# Substitutions in a minibinder against a MEDS domain-containing protein

The target was a MEDS domain-containing protein from Bacillaceae.

Target sequence: MKLSNGEHIFYHFEQIDYYIENAVSFIVSGIKQGDHIILIENESISVRIFNKVRLVLTAEELSNVHYTDNFAFYCKHGDFHTPTIVADFGEILKPFLDENLTIRTWAHVEWGHQLEIEQKLNQFEEVANKSVNEMGLVSVCAYDTATITESIMQNLMKSHEFLMTDIELRPSAYYIRTIIE

Starting binder sequence: GLPEEIEGVRQALQDPDITLDDLWEIFPVLLRLYRRANRIGAPAATRRHLGDTYHAFLDRIQEVLRQ

All structures here were predicted, and every binding outcome was computed from them rather than measured.

1. Changing binder phenylalanine 27 to arginine retained about the predicted affinity of the start, which stayed the best design so far. Phe27, on the second helix, rested against target Val86. Arginine kept that contact and hydrogen bonded to target Ser131 and the Val127 backbone, but losses elsewhere, including binder Glu25's salt bridge to target Lys130, may have cancelled the gain.

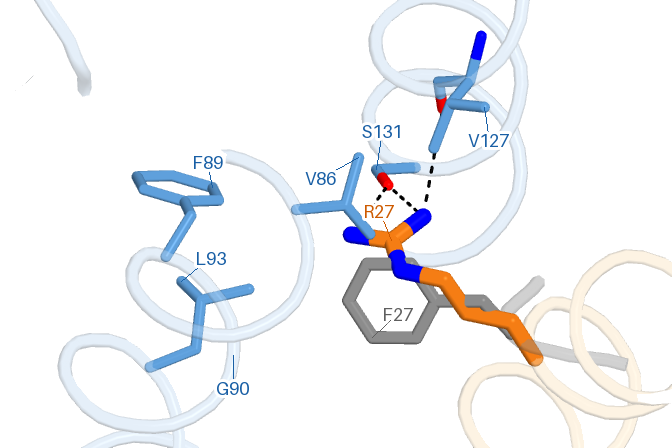
Phenylalanine 27 (gray) to arginine (orange), with target residues including Val86, Val127 and Ser131 in blue. Here and below, any dashes link polar atoms that lie close in one sampled model; a bond that most other predictions lack is treated as absent in the text.

2. The design with leucine 58 to tyrosine was predicted to fall far short of the start. Leu58, on the third helix, lay against target Ala87, Gly90 and Glu91, whereas the variant could not be placed reliably. That close approach to the target helix probably left too little room for a ring.

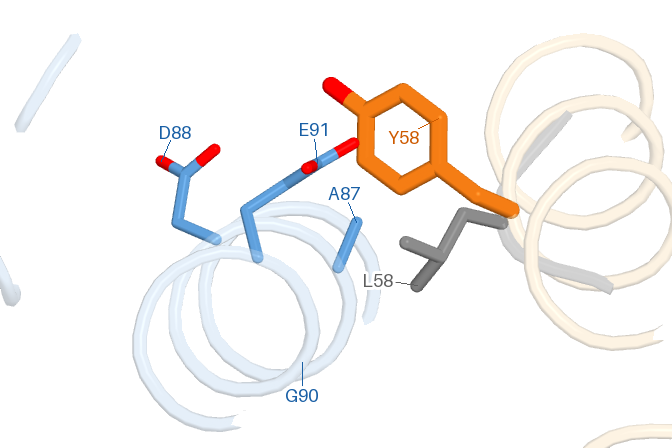
Leucine 58 to tyrosine, overlaid on the earlier pose beside target Ala87, Gly90 and Glu91.

3. Changing proline 28 to leucine made the predicted hold much tighter, giving a new best design so far. Both residues touched target Lys130 and Glu134, but leucine offers more nonpolar surface to their carbon chains and suits a helix better, either of which could have helped. Elsewhere, binder Leu31 reached target Glu134 and the binder's Gly51 backbone bonded to target Lys94, while binder Glu25 lost its salt bridge and Leu65 left target His81.

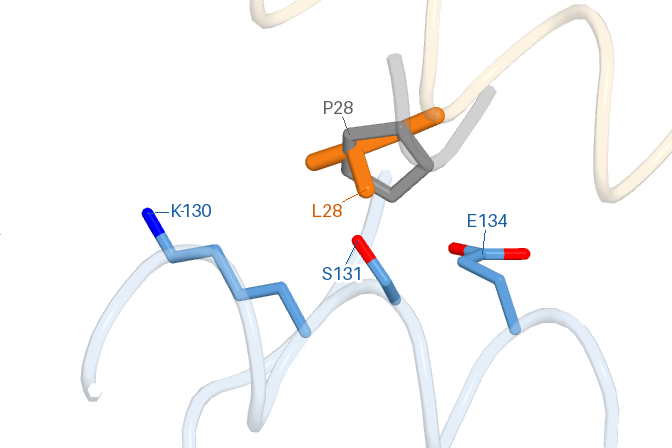
Proline 28 to leucine, with target Lys130, Ser131 and Glu134.

4. With isoleucine 61 to phenylalanine, predicted affinity dropped sharply from the best design so far. Ile61 touched target Ala87; the ring also reached Val86, and the binder shifted. The extra bulk may have pushed the helix out of its seat.

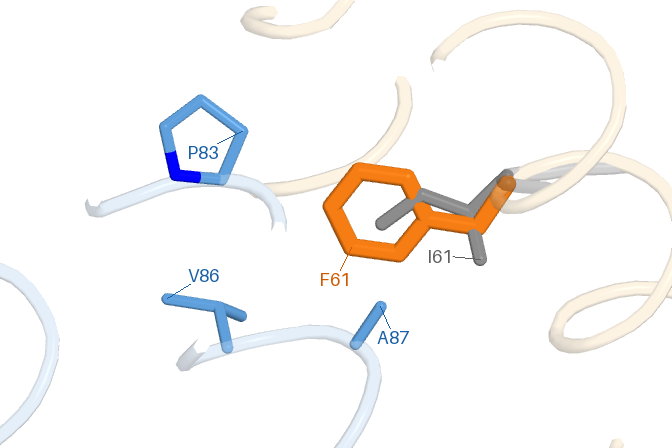
Isoleucine 61 to phenylalanine, with target Pro83, Val86 and Ala87.

5. The design carrying asparagine 38 to isoleucine greatly underperformed the best design so far in the predictions. Asn38 had leaned on target Asn100 and hydrogen bonded to it, and the variant had no dependable binding position. A bulky, wholly nonpolar group may have suited this polar spot poorly.

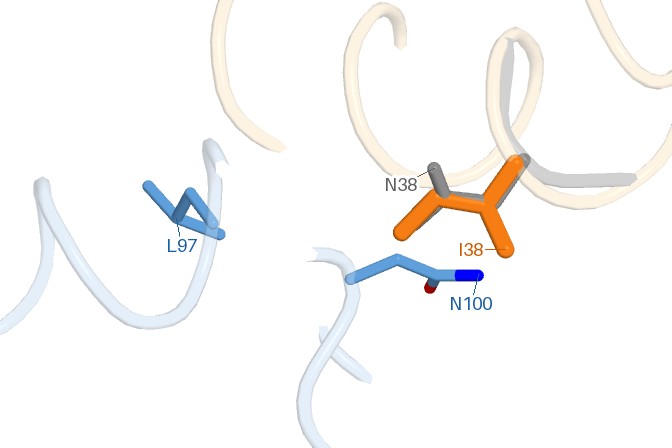
Asparagine 38 to isoleucine, overlaid on the earlier pose beside target Leu97 and Asn100.

6. Changing glycine 51 to serine tightened the modelled hold, and the substitution was kept alongside Leu28. Glycine had offered only a backbone hydrogen bond to target Lys94, whereas serine bonded to both Lys94 and Asp98. A small hydroxyl side chain plausibly fitted well between these charged neighbours, a helical turn apart.

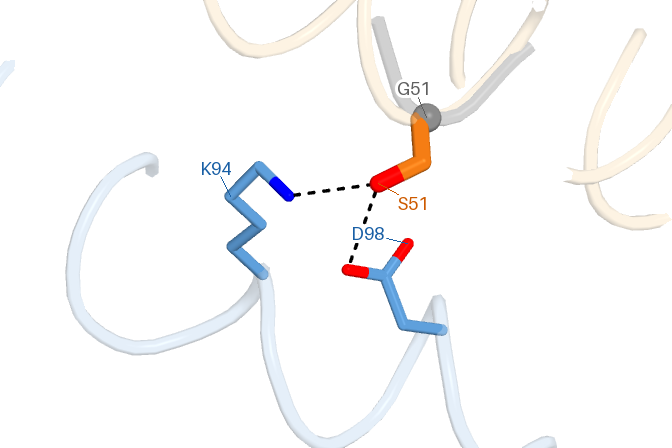
Glycine 51 to serine, with target Lys94 and Asp98.

7. Isoleucine 61 to phenylalanine, now tried with Ser51 present, again greatly diminished predicted affinity. Ile61 still sat against target Ala87, and this time the variant could not be positioned with confidence, consistent with a space too tight for the ring.

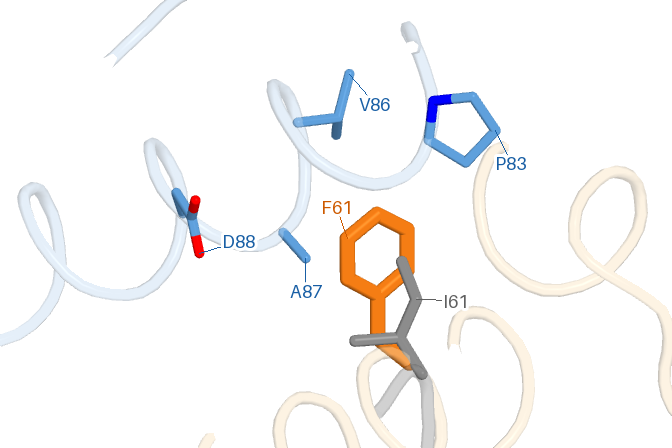
Isoleucine 61 to phenylalanine, overlaid on the earlier pose beside target Val86 and Ala87.

8. The design with leucine 31 to arginine was predicted to rank far below the best design so far. Leu31 had nestled among target Leu97, Ser131, Glu134 and Met135; no trustworthy arrangement emerged for arginine. Burying a long, charged side chain against leucine and methionine was probably costly.

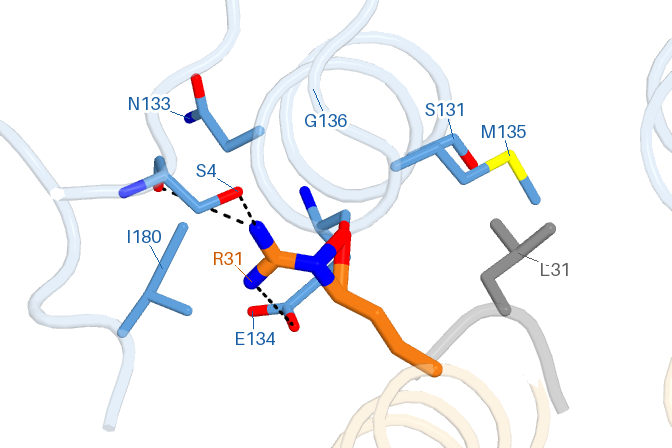
Leucine 31 to arginine, with target residues including Ser131, Glu134 and Met135.

9. Changing phenylalanine 27 to isoleucine left the predicted hold much looser. The ring had contacted target Val86 and Leu93, but the binder moved, Ile27 met target Leu169 instead, and binder Trp24 lost target Val127. Since arginine had been tolerated, the problem was probably isoleucine's shorter, branched shape more than the loss of aromaticity.

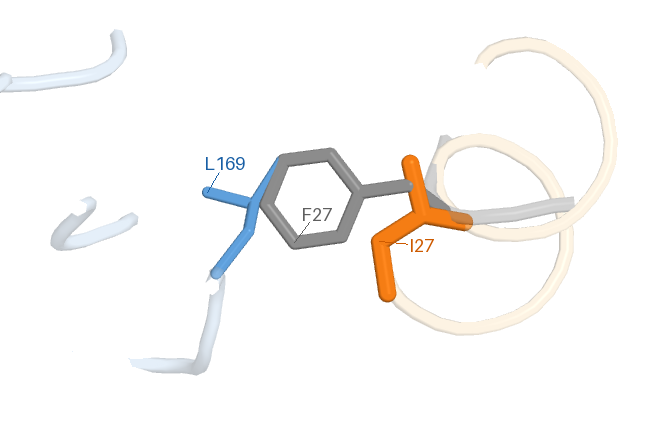
Phenylalanine 27 to isoleucine near target Leu169, with the old binder overlaid on the new pose.

10. With histidine 55 to serine, predicted affinity improved, and this became the best design so far. Both side chains only grazed target Lys94, so the contacts did not explain the gain.

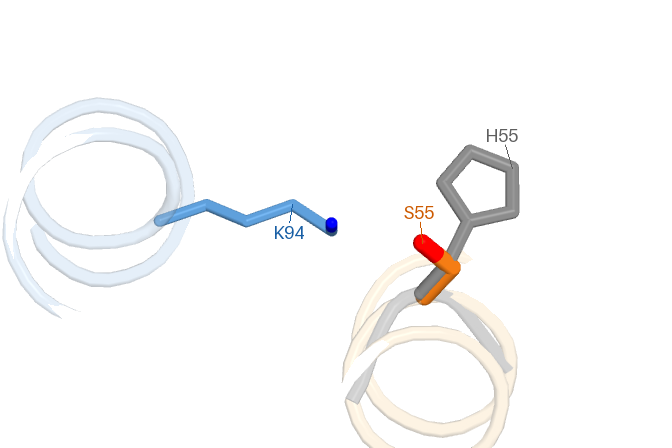
Histidine 55 to serine, with target Lys94.

11. The design with tryptophan 24 to isoleucine was predicted to outperform the best design so far and replaced it. Tryptophan had touched target Val86 and Val127, while isoleucine touched Pro83 and Val127. Binder Leu65 gained target Thr84, although binder Leu28 and Arg35 lost their contacts with target Glu134. The smaller hydrophobic group may have let this end of the binder settle more comfortably.

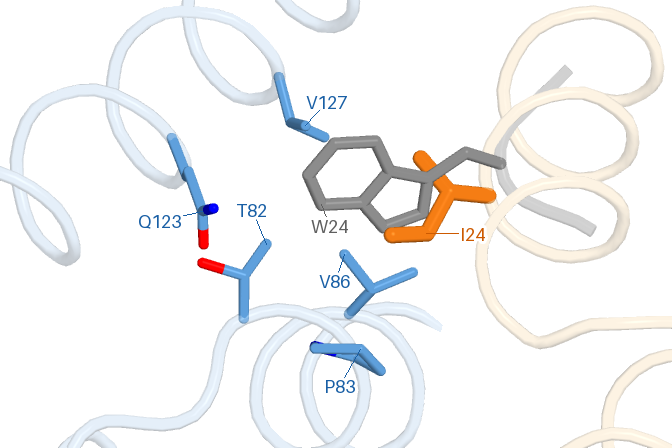
Tryptophan 24 to isoleucine, with target residues including Pro83, Val86 and Val127.

12. Changing leucine 65 to valine made the modelled hold neither clearly tighter nor looser, so leucine stayed. Valine kept target Pro83 but lost Thr84. New contacts perhaps compensated: binder Leu58 reached target Lys94, and binder Gln62 touched target Ala87 and hydrogen bonded to Asp88.

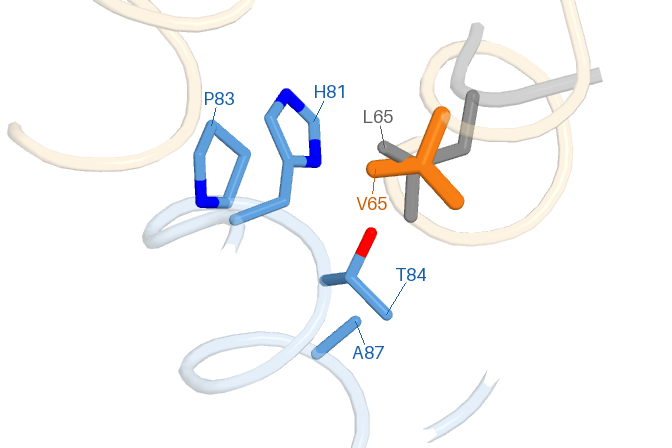
Leucine 65 to valine, with target His81, Pro83, Thr84 and Ala87.

13. Asparagine 38 to threonine roughly retained predicted affinity and was not carried forward. Threonine preserved both the packing and the hydrogen bond with target Asn100. It branches near the backbone as isoleucine does, so branching alone was unlikely to explain the earlier loss here.

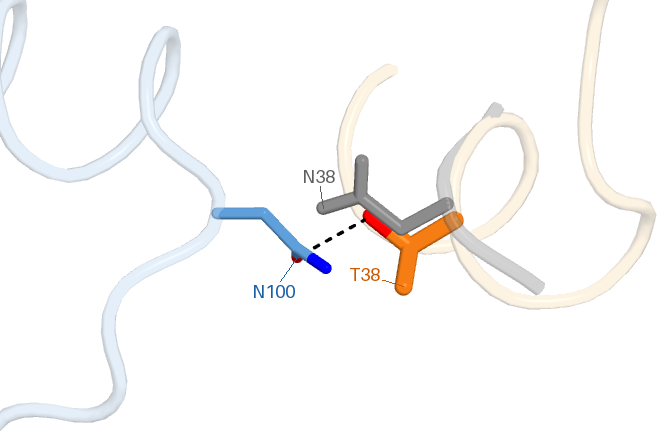
Asparagine 38 to threonine, with target Asn100.

14. The design with leucine 31 to valine about matched the best design so far in the predictions, and leucine remained. Valine held on to target Met135 but gave up Leu97 and Ser131, while binder Tyr34 added packing against target Asp98. The site seemed to accept a smaller nonpolar residue far more readily than a long, charged one.

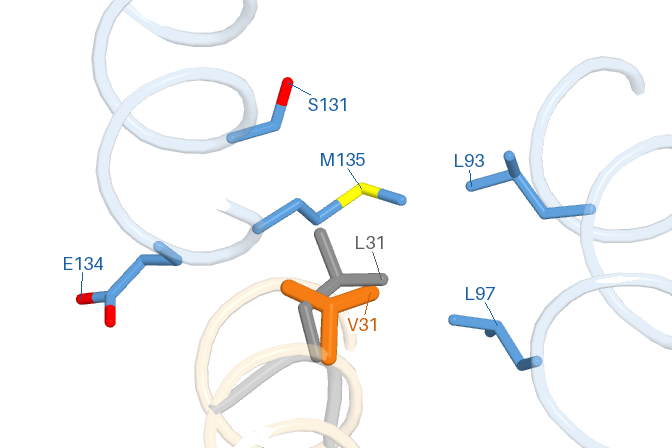
Leucine 31 to valine, with target residues including Leu97, Ser131 and Met135.

15. Changing asparagine 38 to glutamine left the predicted hold about the same and was not adopted. The longer amide still lay against target Asn100 but made no hydrogen bond, suggesting that the bond contributed little.

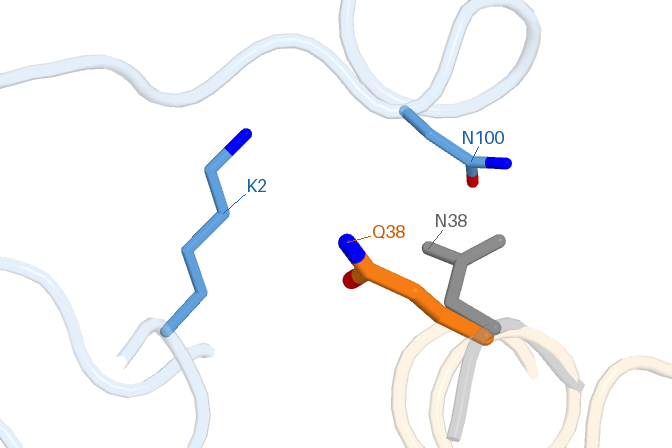
Asparagine 38 to glutamine, with target Lys2 and Asn100.

16. With asparagine 38 to alanine, predicted affinity was essentially retained, and asparagine stayed. Alanine only brushed target Asn100, so even the packing appeared dispensable. Isoleucine's penalty, seen in an earlier background, therefore probably came from what it added.

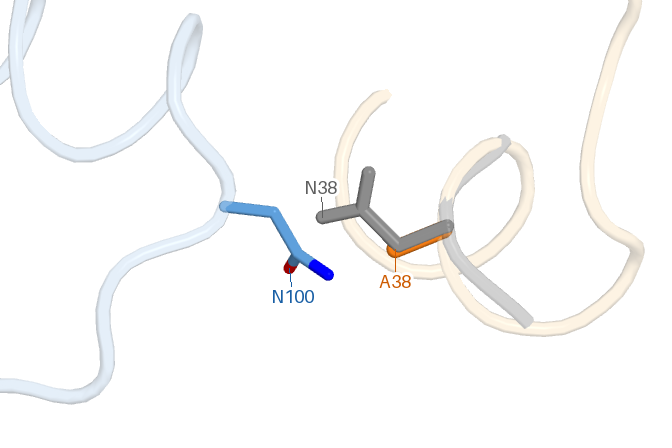
Asparagine 38 to alanine, with target Asn100.

17. The design with leucine 28 to isoleucine was predicted to stand about level with the best design so far and did not replace it. Isoleucine kept leucine's contacts with target Lys130 and Ser131 and added Glu134. Either aliphatic shape seemed adequate here.

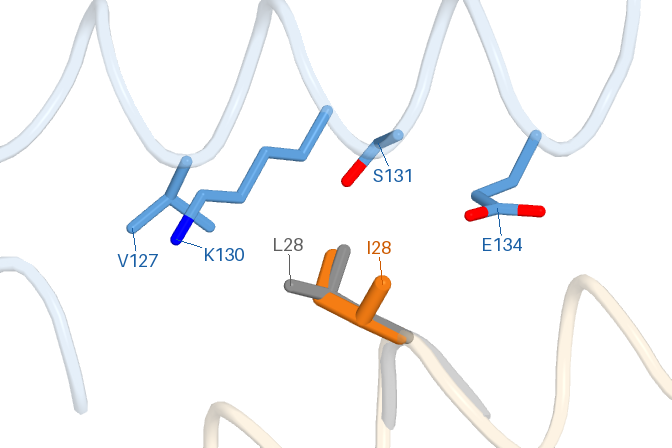
Leucine 28 to isoleucine, with target Val127, Lys130, Ser131 and Glu134.

The best design overall was design 11, predicted to bind far better than the start. It combined proline 28 to leucine, glycine 51 to serine, histidine 55 to serine and tryptophan 24 to isoleucine.

Final sequence: GLPEEIEGVRQALQDPDITLDDLIEIFLVLLRLYRRANRIGAPAATRRHLSDTYSAFLDRIQEVLRQ

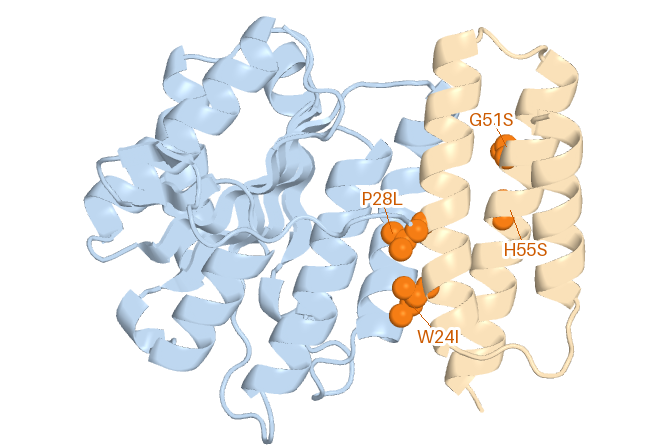
The final complex, with the target pale blue, the binder pale orange and side chains that differ from the start as orange spheres.

Against this target, the predictions favored a nonpolar face on the binder's second helix. Ile24 met target Pro83 and Val127, Phe27 reached target Val86 and Leu93, leucine or isoleucine at 28 lay along target Lys130 and Ser131, and leucine or valine at 31 covered target Met135. Position 27 appeared to need length, since arginine also served. On the third helix, they favored moderately sized aliphatic residues: Leu58 against target Gly90 and Glu91, Ile61 against target Ala87, and leucine or valine at 65 against target Pro83.

Around that core, the predictions preferred serine at 51, bonded to target Lys94 and Asp98, and serine at 55, for unclear reasons. Position 38 accepted small or polar residues. The final model also had a salt bridge from binder Arg32 to target Glu134, and hydrogen bonds from binder Tyr34, Arg35 and Tyr54 to target Asp98, the Ser4 backbone and the Gly90 backbone, respectively, though these positions were never varied. The choices to avoid, as predicted, were proline at 28, isoleucine at 27 or 38, arginine at 31, tyrosine at 58 and phenylalanine at 61.